User: The target is a nucleotidyltransferase domain-containing protein from Thermodesulfobacteriota.

Target sequence: MKNIEMLKKEIVKRLRPVDPKSVILFGSHAYGKPDGESDIDLYVVTKDDFIPQNYHEKRKIVRRISRSLMDLRLKVSLDLMVHTSPMNKKFYALRSSFAKEIQEKGIRLL

Starting binder sequence: GLSVEEAFKRTVEEYGDPAEAKFMKKQFEDLAASLTDSASKRKAAEEIFNAFGFNAEALFKLLQ

Advisor: All structures and binding effects here are computed rather than measured, so they may be mistaken.

User: What does Q27D do in the binder's second helix?

Advisor: Predicted binding is weaker, so the starting design remains the template. Q27 lies against target F91 and L94 and hydrogen-bonds to S96. The mutant has no reliable pose, but a short, charged aspartate probably suits those nonpolar neighbours poorly.

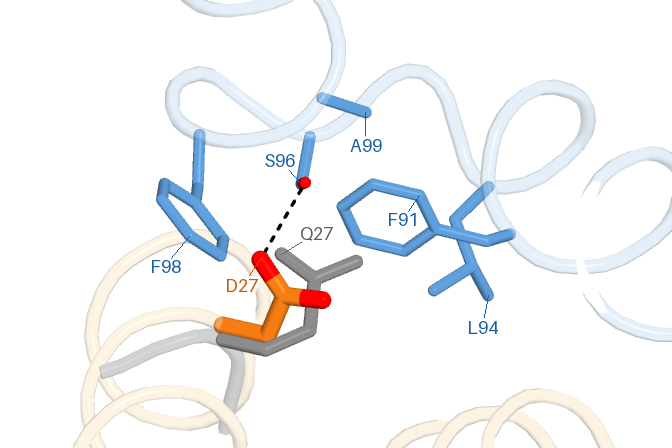
Q27D near target F91, L94 and S96, with the old side chain gray, the new one orange and target residues blue. Throughout, dashed lines are the polar contacts of just the one model drawn; the text follows the consensus of the predictions, so the two can differ.

User: And Q27M at the same position?

Advisor: Predicted binding is about the same, and the template stays. Methionine touches target F91, L94 and S96 but gives up the hydrogen bond. A fairly long, uncharged side chain may matter more here than that bond.

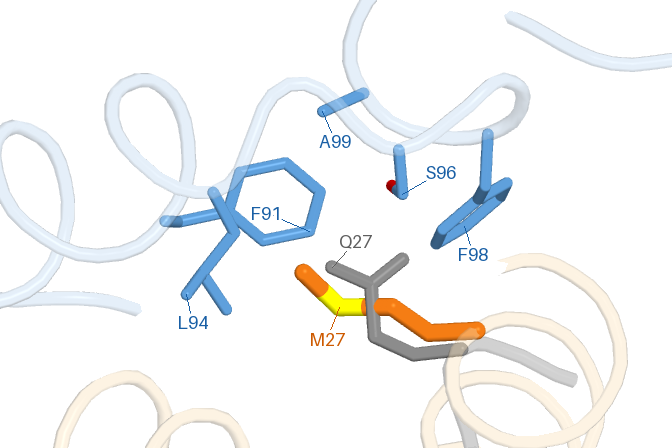
Q27M beside target F91, L94 and S96.

User: What about F23W/D30Y, both in helix 2?

Advisor: The predicted effect is strongly negative. In the template, F23 nestles among target F26, D41, D79, M81 and F98, while binder D30 hydrogen-bonds to target S97 and the backbone of S97 and F98. Both replacements are bulkier, but without a trustworthy pose neither can be singled out.

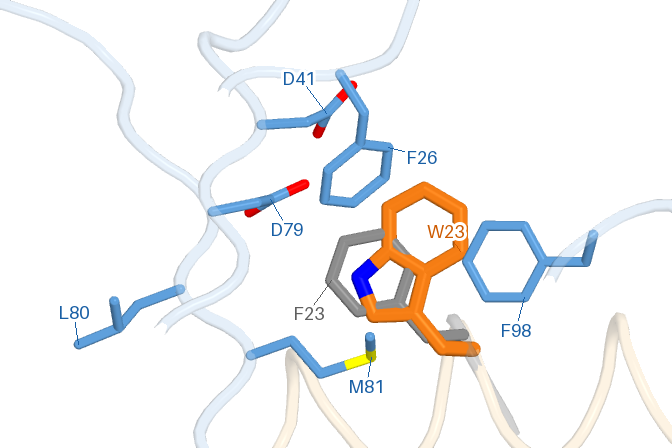
F23W among target F26, D79, M81 and F98.

User: How does Y15H/D30E fare?

Advisor: The predicted effect is neutral, so neither mutation is kept. In helix 1, histidine only grazes target Y55, where tyrosine had ring contact and a backbone hydrogen bond. Binder E30 still bonds to target S97 and the F98 backbone, suggesting that either acid fits.

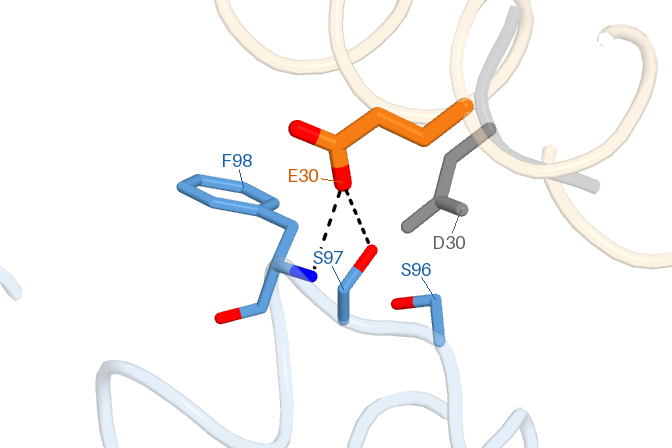
D30E beside target S96, S97 and F98.

User: What happens with A19F in helix 2?

Advisor: It weakens predicted binding. Alanine sits against target D79, whereas phenylalanine meets target R73 instead. Binder K22 gains a salt bridge to target D39, yet the mutant loses out, perhaps because the ring cannot fit where the methyl group does.

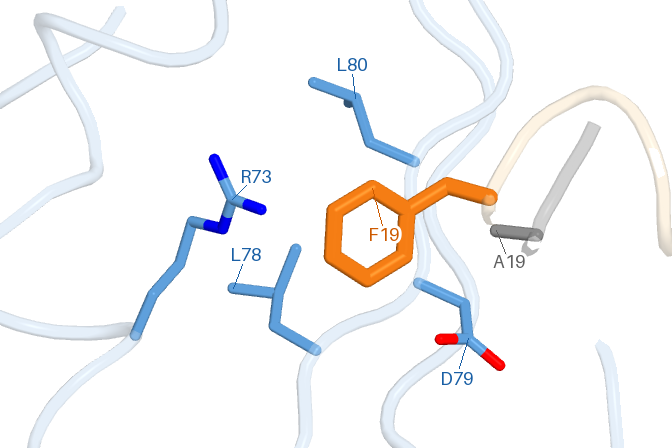
A19F near target R73 and D79.

User: And A19Y/E20Q/A51E?

Advisor: Predicted binding is much weaker, with no dependable pose. The mutations add bulk by target D79, remove the charge behind binder E20's salt bridge to target K58, and put an acid where A51, in helix 3, touches target K90 and F91. Any of these could contribute.

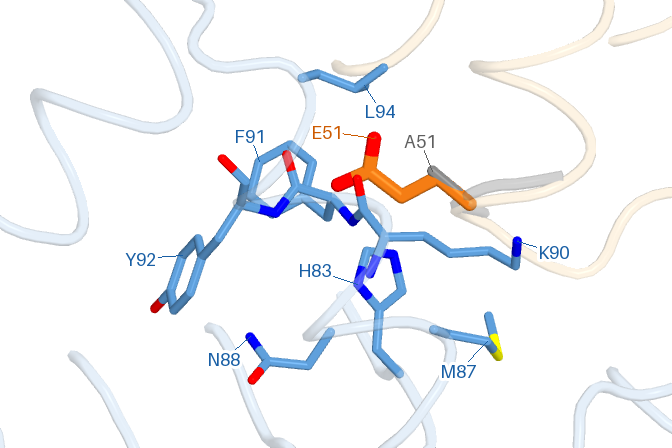
A51E near target K90 and F91, with the mutant laid onto the template's pose.

User: What does F23L/L31M/F52Y do?

Advisor: Its predicted effect is negative. Besides shrinking F23, it alters L31, which rests on target L94 and S96, and F52 in helix 3, which lies against target M81, H83 and F91. The pose is too uncertain to show which change matters.

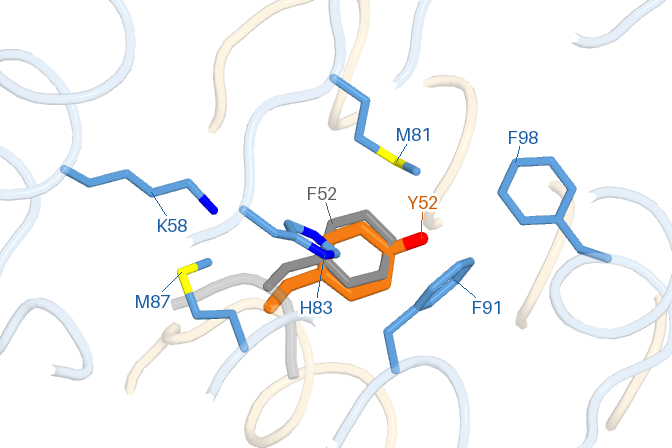
F52Y near target M81, H83 and F91.

User: And F23L alone?

Advisor: Predicted binding is weaker, so this mutation is costly by itself. The pose is again uncertain, but leucine probably fills the space by target F26, M81 and F98 less well than an aromatic ring.

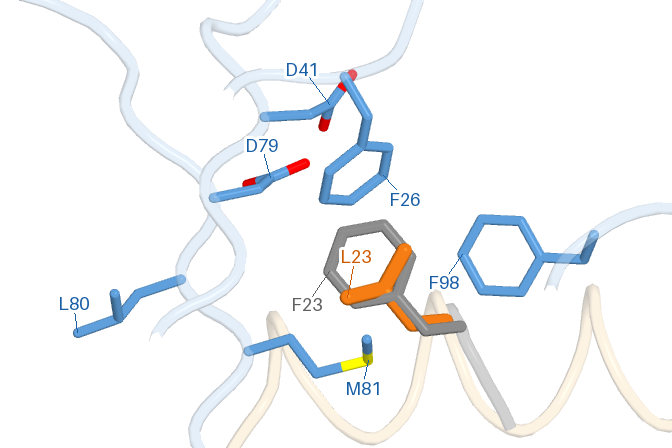
F23L among target F26, M81 and F98.

User: What about N50E in helix 3?

Advisor: The predicted effect is positive, and this mutant becomes the template. Asparagine only brushes target I51 and K90, while glutamate lies along K90 and forms a salt bridge with it. That charge pairing likely explains the gain, even though binder D30 loses some contact with target S97.

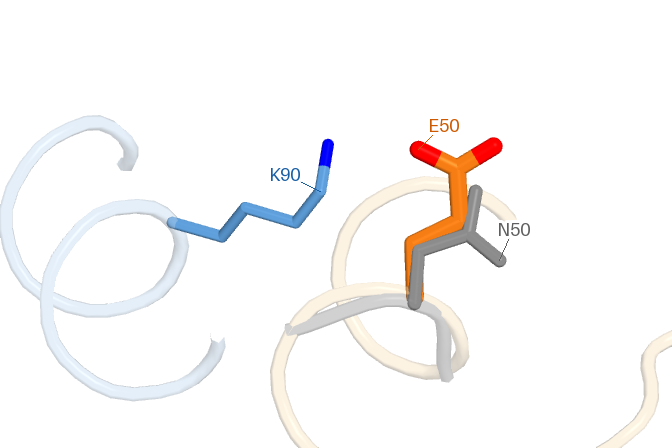
N50E beside target K90.

User: How does A19K/E20Q/E47L fare on that template?

Advisor: Predicted binding is far weaker, and no pose is credible. Lysine could in principle pair with target D79, but it is much larger than alanine, and E20Q again removes the charge facing target K58. Binder E47, in helix 3, hardly reaches target L94 to begin with. The individual effects cannot be separated.

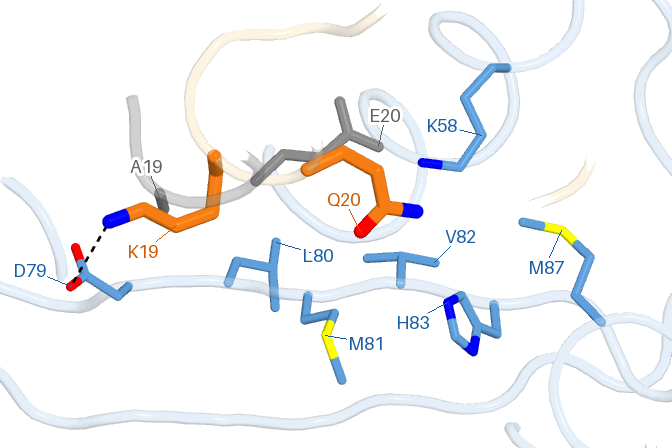
A19K and E20Q near target K58 and D79.

User: What happens with K26R/F52Y?

Advisor: Predicted binding is stronger, and both mutations enter the template. In helix 2, arginine keeps lysine's contact with target F98 and adds a salt bridge to E101. Binder Y52 preserves the contacts with target M81, H83 and F91 and the backbone hydrogen bond to K58, and binder N55 now leans on target Y55. The salt bridge is a plausible contributor, though neither mutation is tested alone.

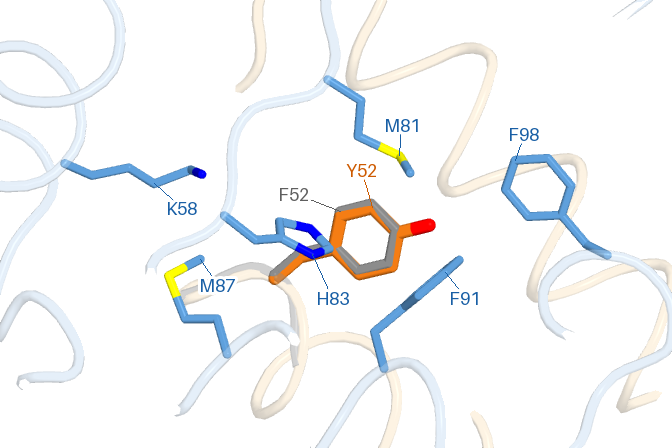
F52Y among target K58, M81, H83 and F91.

User: And G16E/L63V?

Advisor: The predicted effect is strongly negative. G16, in the loop between helices 1 and 2, has no lasting target contact, nor does either residue at position 63 in helix 4. E16 reaches target Y55, but binder Q27 loses target L94 and its hydrogen bond to S96. Replacing the flexible glycine may shift how the binder sits.

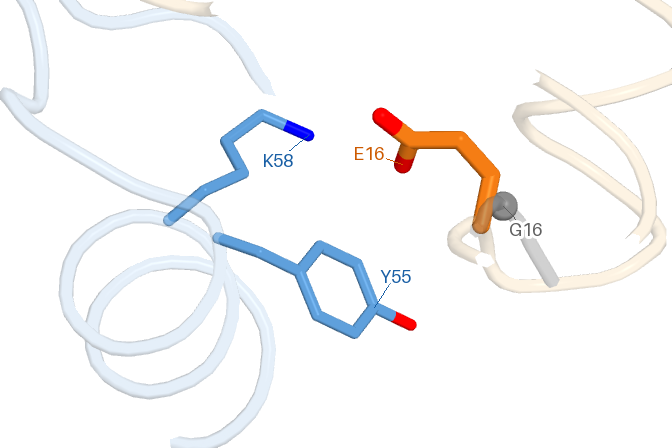
G16E near target Y55 and K58.

User: What does R10E/F23W/D30E do?

Advisor: It strengthens predicted binding and becomes the template. Tryptophan keeps target F26, D79, M81 and F98 and trades D41 for L80. Binder E30 still hydrogen-bonds to target S97 and now touches S96, while position 10, in helix 1, stays off the interface. Binder K22 loses its salt bridges to target D39, D41 and D79, so these seem dispensable.

No single mutation can take the credit. Still, W23 is evidently tolerated here, which casts suspicion on the tyrosine in F23W/D30Y.

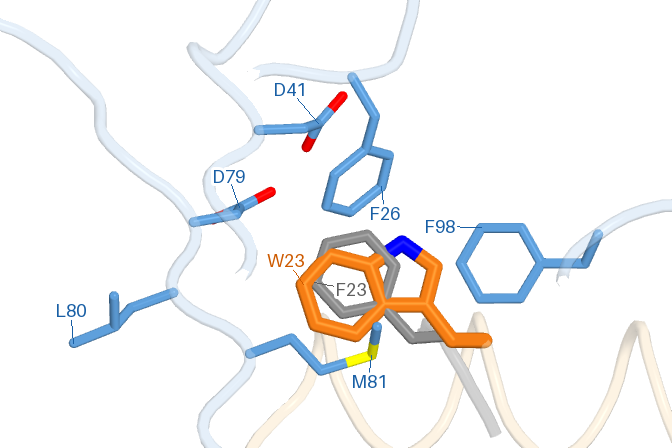
F23W among target F26, D79, L80, M81 and F98.

User: What about E47K?

Advisor: Predicted binding is essentially unchanged, and the template stays. Either side chain only skims target L94, which probably explains why reversing the charge matters so little.

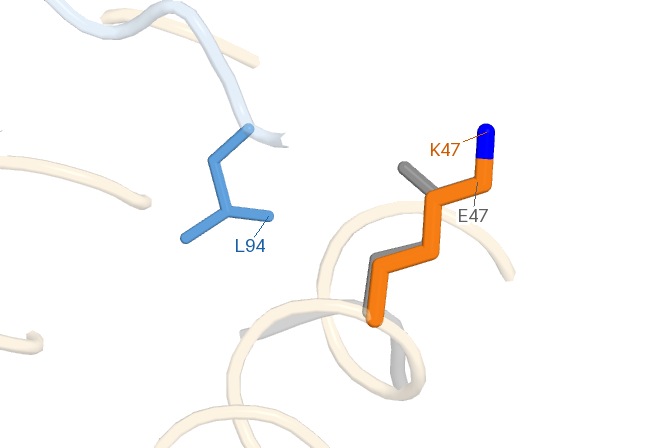
E47K near target L94.

User: And G16E by itself?

Advisor: Predicted binding is much weaker. Glutamate gains a salt bridge to target R59, but binder Y15 and N55 both lose their hold on target Y55. Glycine allows backbone angles that other residues resist, and this loop may need them to position its neighbours.

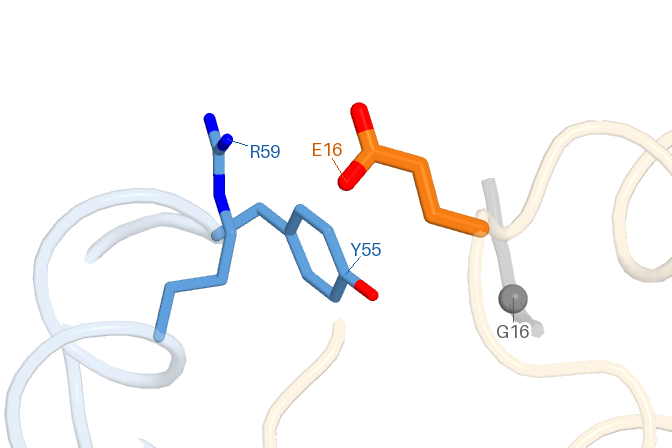
G16E near target Y55 and R59, with the template laid onto the mutant's pose.

User: How does Y15F/K22V/Y52H fare?

Advisor: The predicted effect is negative. F15 still meets target Y55, and V22 gives up only a faint contact with target D79. H52 keeps target F91 and the backbone bond to K58 but loses M81 and H83. The smaller, more polar ring is a likely cause, although it is not isolated.

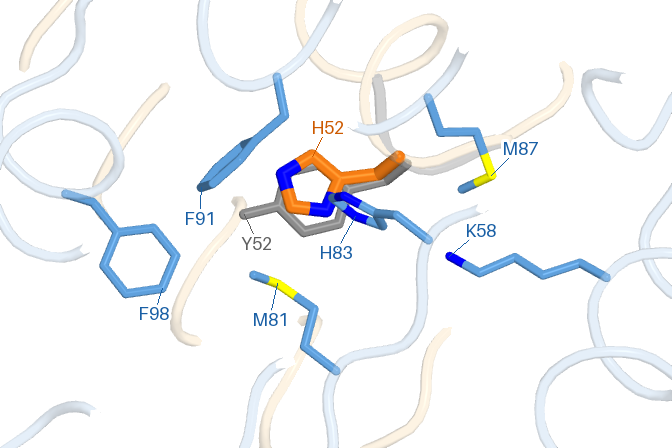
Y52H near target M81, H83 and F91.

User: What happens with G16E/Q27D?

Advisor: This mutant has weaker predicted binding. E16 again pairs with target R59 while binder N55 loses its backbone bond to target Y55. D27 keeps the hydrogen bond to target S96 and contact with F98 but no longer reaches F91. Each mutation is unfavourable alone, and the contacts do not explain why the pair costs less than G16E by itself.

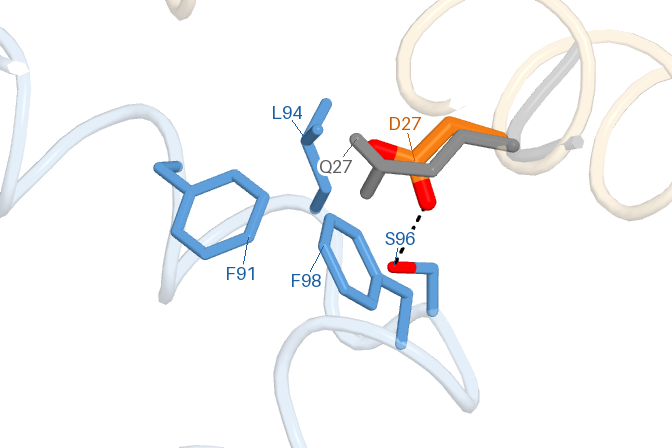
Q27D near target F91, S96 and F98.

User: And E13D in helix 1?

Advisor: The predicted effect is negligible, so E13 stays. Neither acid makes a persistent target contact, and the charge is conserved.

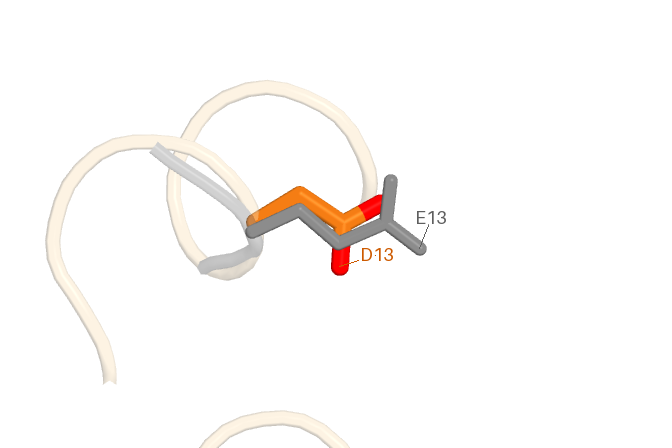
E13D, with no target residue close enough to draw.

User: What does E20D/E30N do?

Advisor: It makes predicted binding far weaker. D20 still forms a salt bridge with target K58, and N30 hydrogen-bonds to target S97 and the nearby backbone. Elsewhere, binder Y15 loses target Y55, A19 loses target D79 and Q27 loses target F98, though other contacts appear. The shorter side chains may shift the binder, but the contacts do not clearly account for so large a drop.

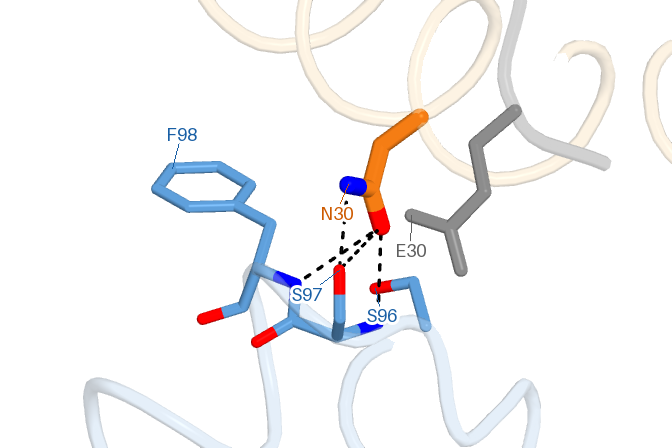
E30N beside target S96, S97 and F98.

User: Which design is best overall?

Advisor: It is the template carrying R10E/F23W/K26R/D30E/N50E/F52Y. Its predicted binding is much stronger than the starting design's, and its interface is modelled with confidence.

Final binder sequence: GLSVEEAFKETVEEYGDPAEAKWMKRQFEELAASLTDSASKRKAAEEIFEAYGFNAEALFKLLQ

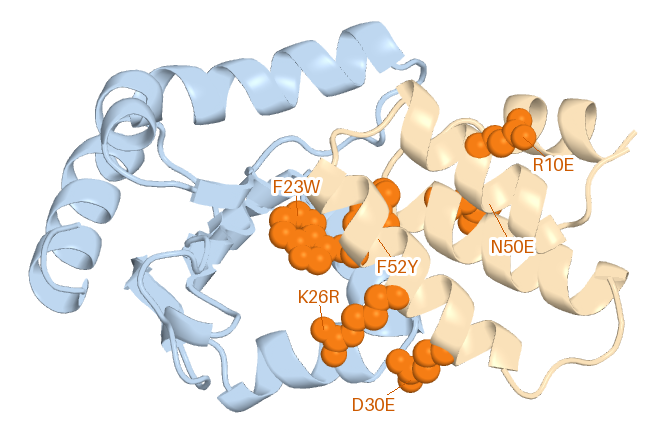
The final complex, with the target pale blue, the binder pale orange and side chains that differ from the start as orange spheres.

User: What does this target want from a binder?

Advisor: The predictions favour large aromatic side chains at the centre: tryptophan or phenylalanine at binder position 23, against target F26, M81 and F98, and tyrosine or phenylalanine at 52, against target M81, H83 and F91. Position 27 takes glutamine or methionine beside target F91, while binder L31 and I48 cover target L94.

Around that centre they favour complementary charges, with binder E50 facing target K90, R26 facing target E101 and E20 facing target K58. Only E50 has its benefit isolated. An acid at binder position 30 suits target S97 and its neighbouring backbone. Glycine at 16 appears to help binder Y15 and N55 stay against target Y55, and alanine fits the close contacts at binder positions 19 and 51.

The predictions disfavour glutamate at 16, phenylalanine at 19, leucine at 23 and aspartate at 27. Combinations containing E20Q, E20D, D30Y, E30N, A51E or Y52H also fare poorly, though the blame there is uncertain. A new salt bridge helps predicted binding in some places, but it does not appear to make up for disturbing the surrounding fit.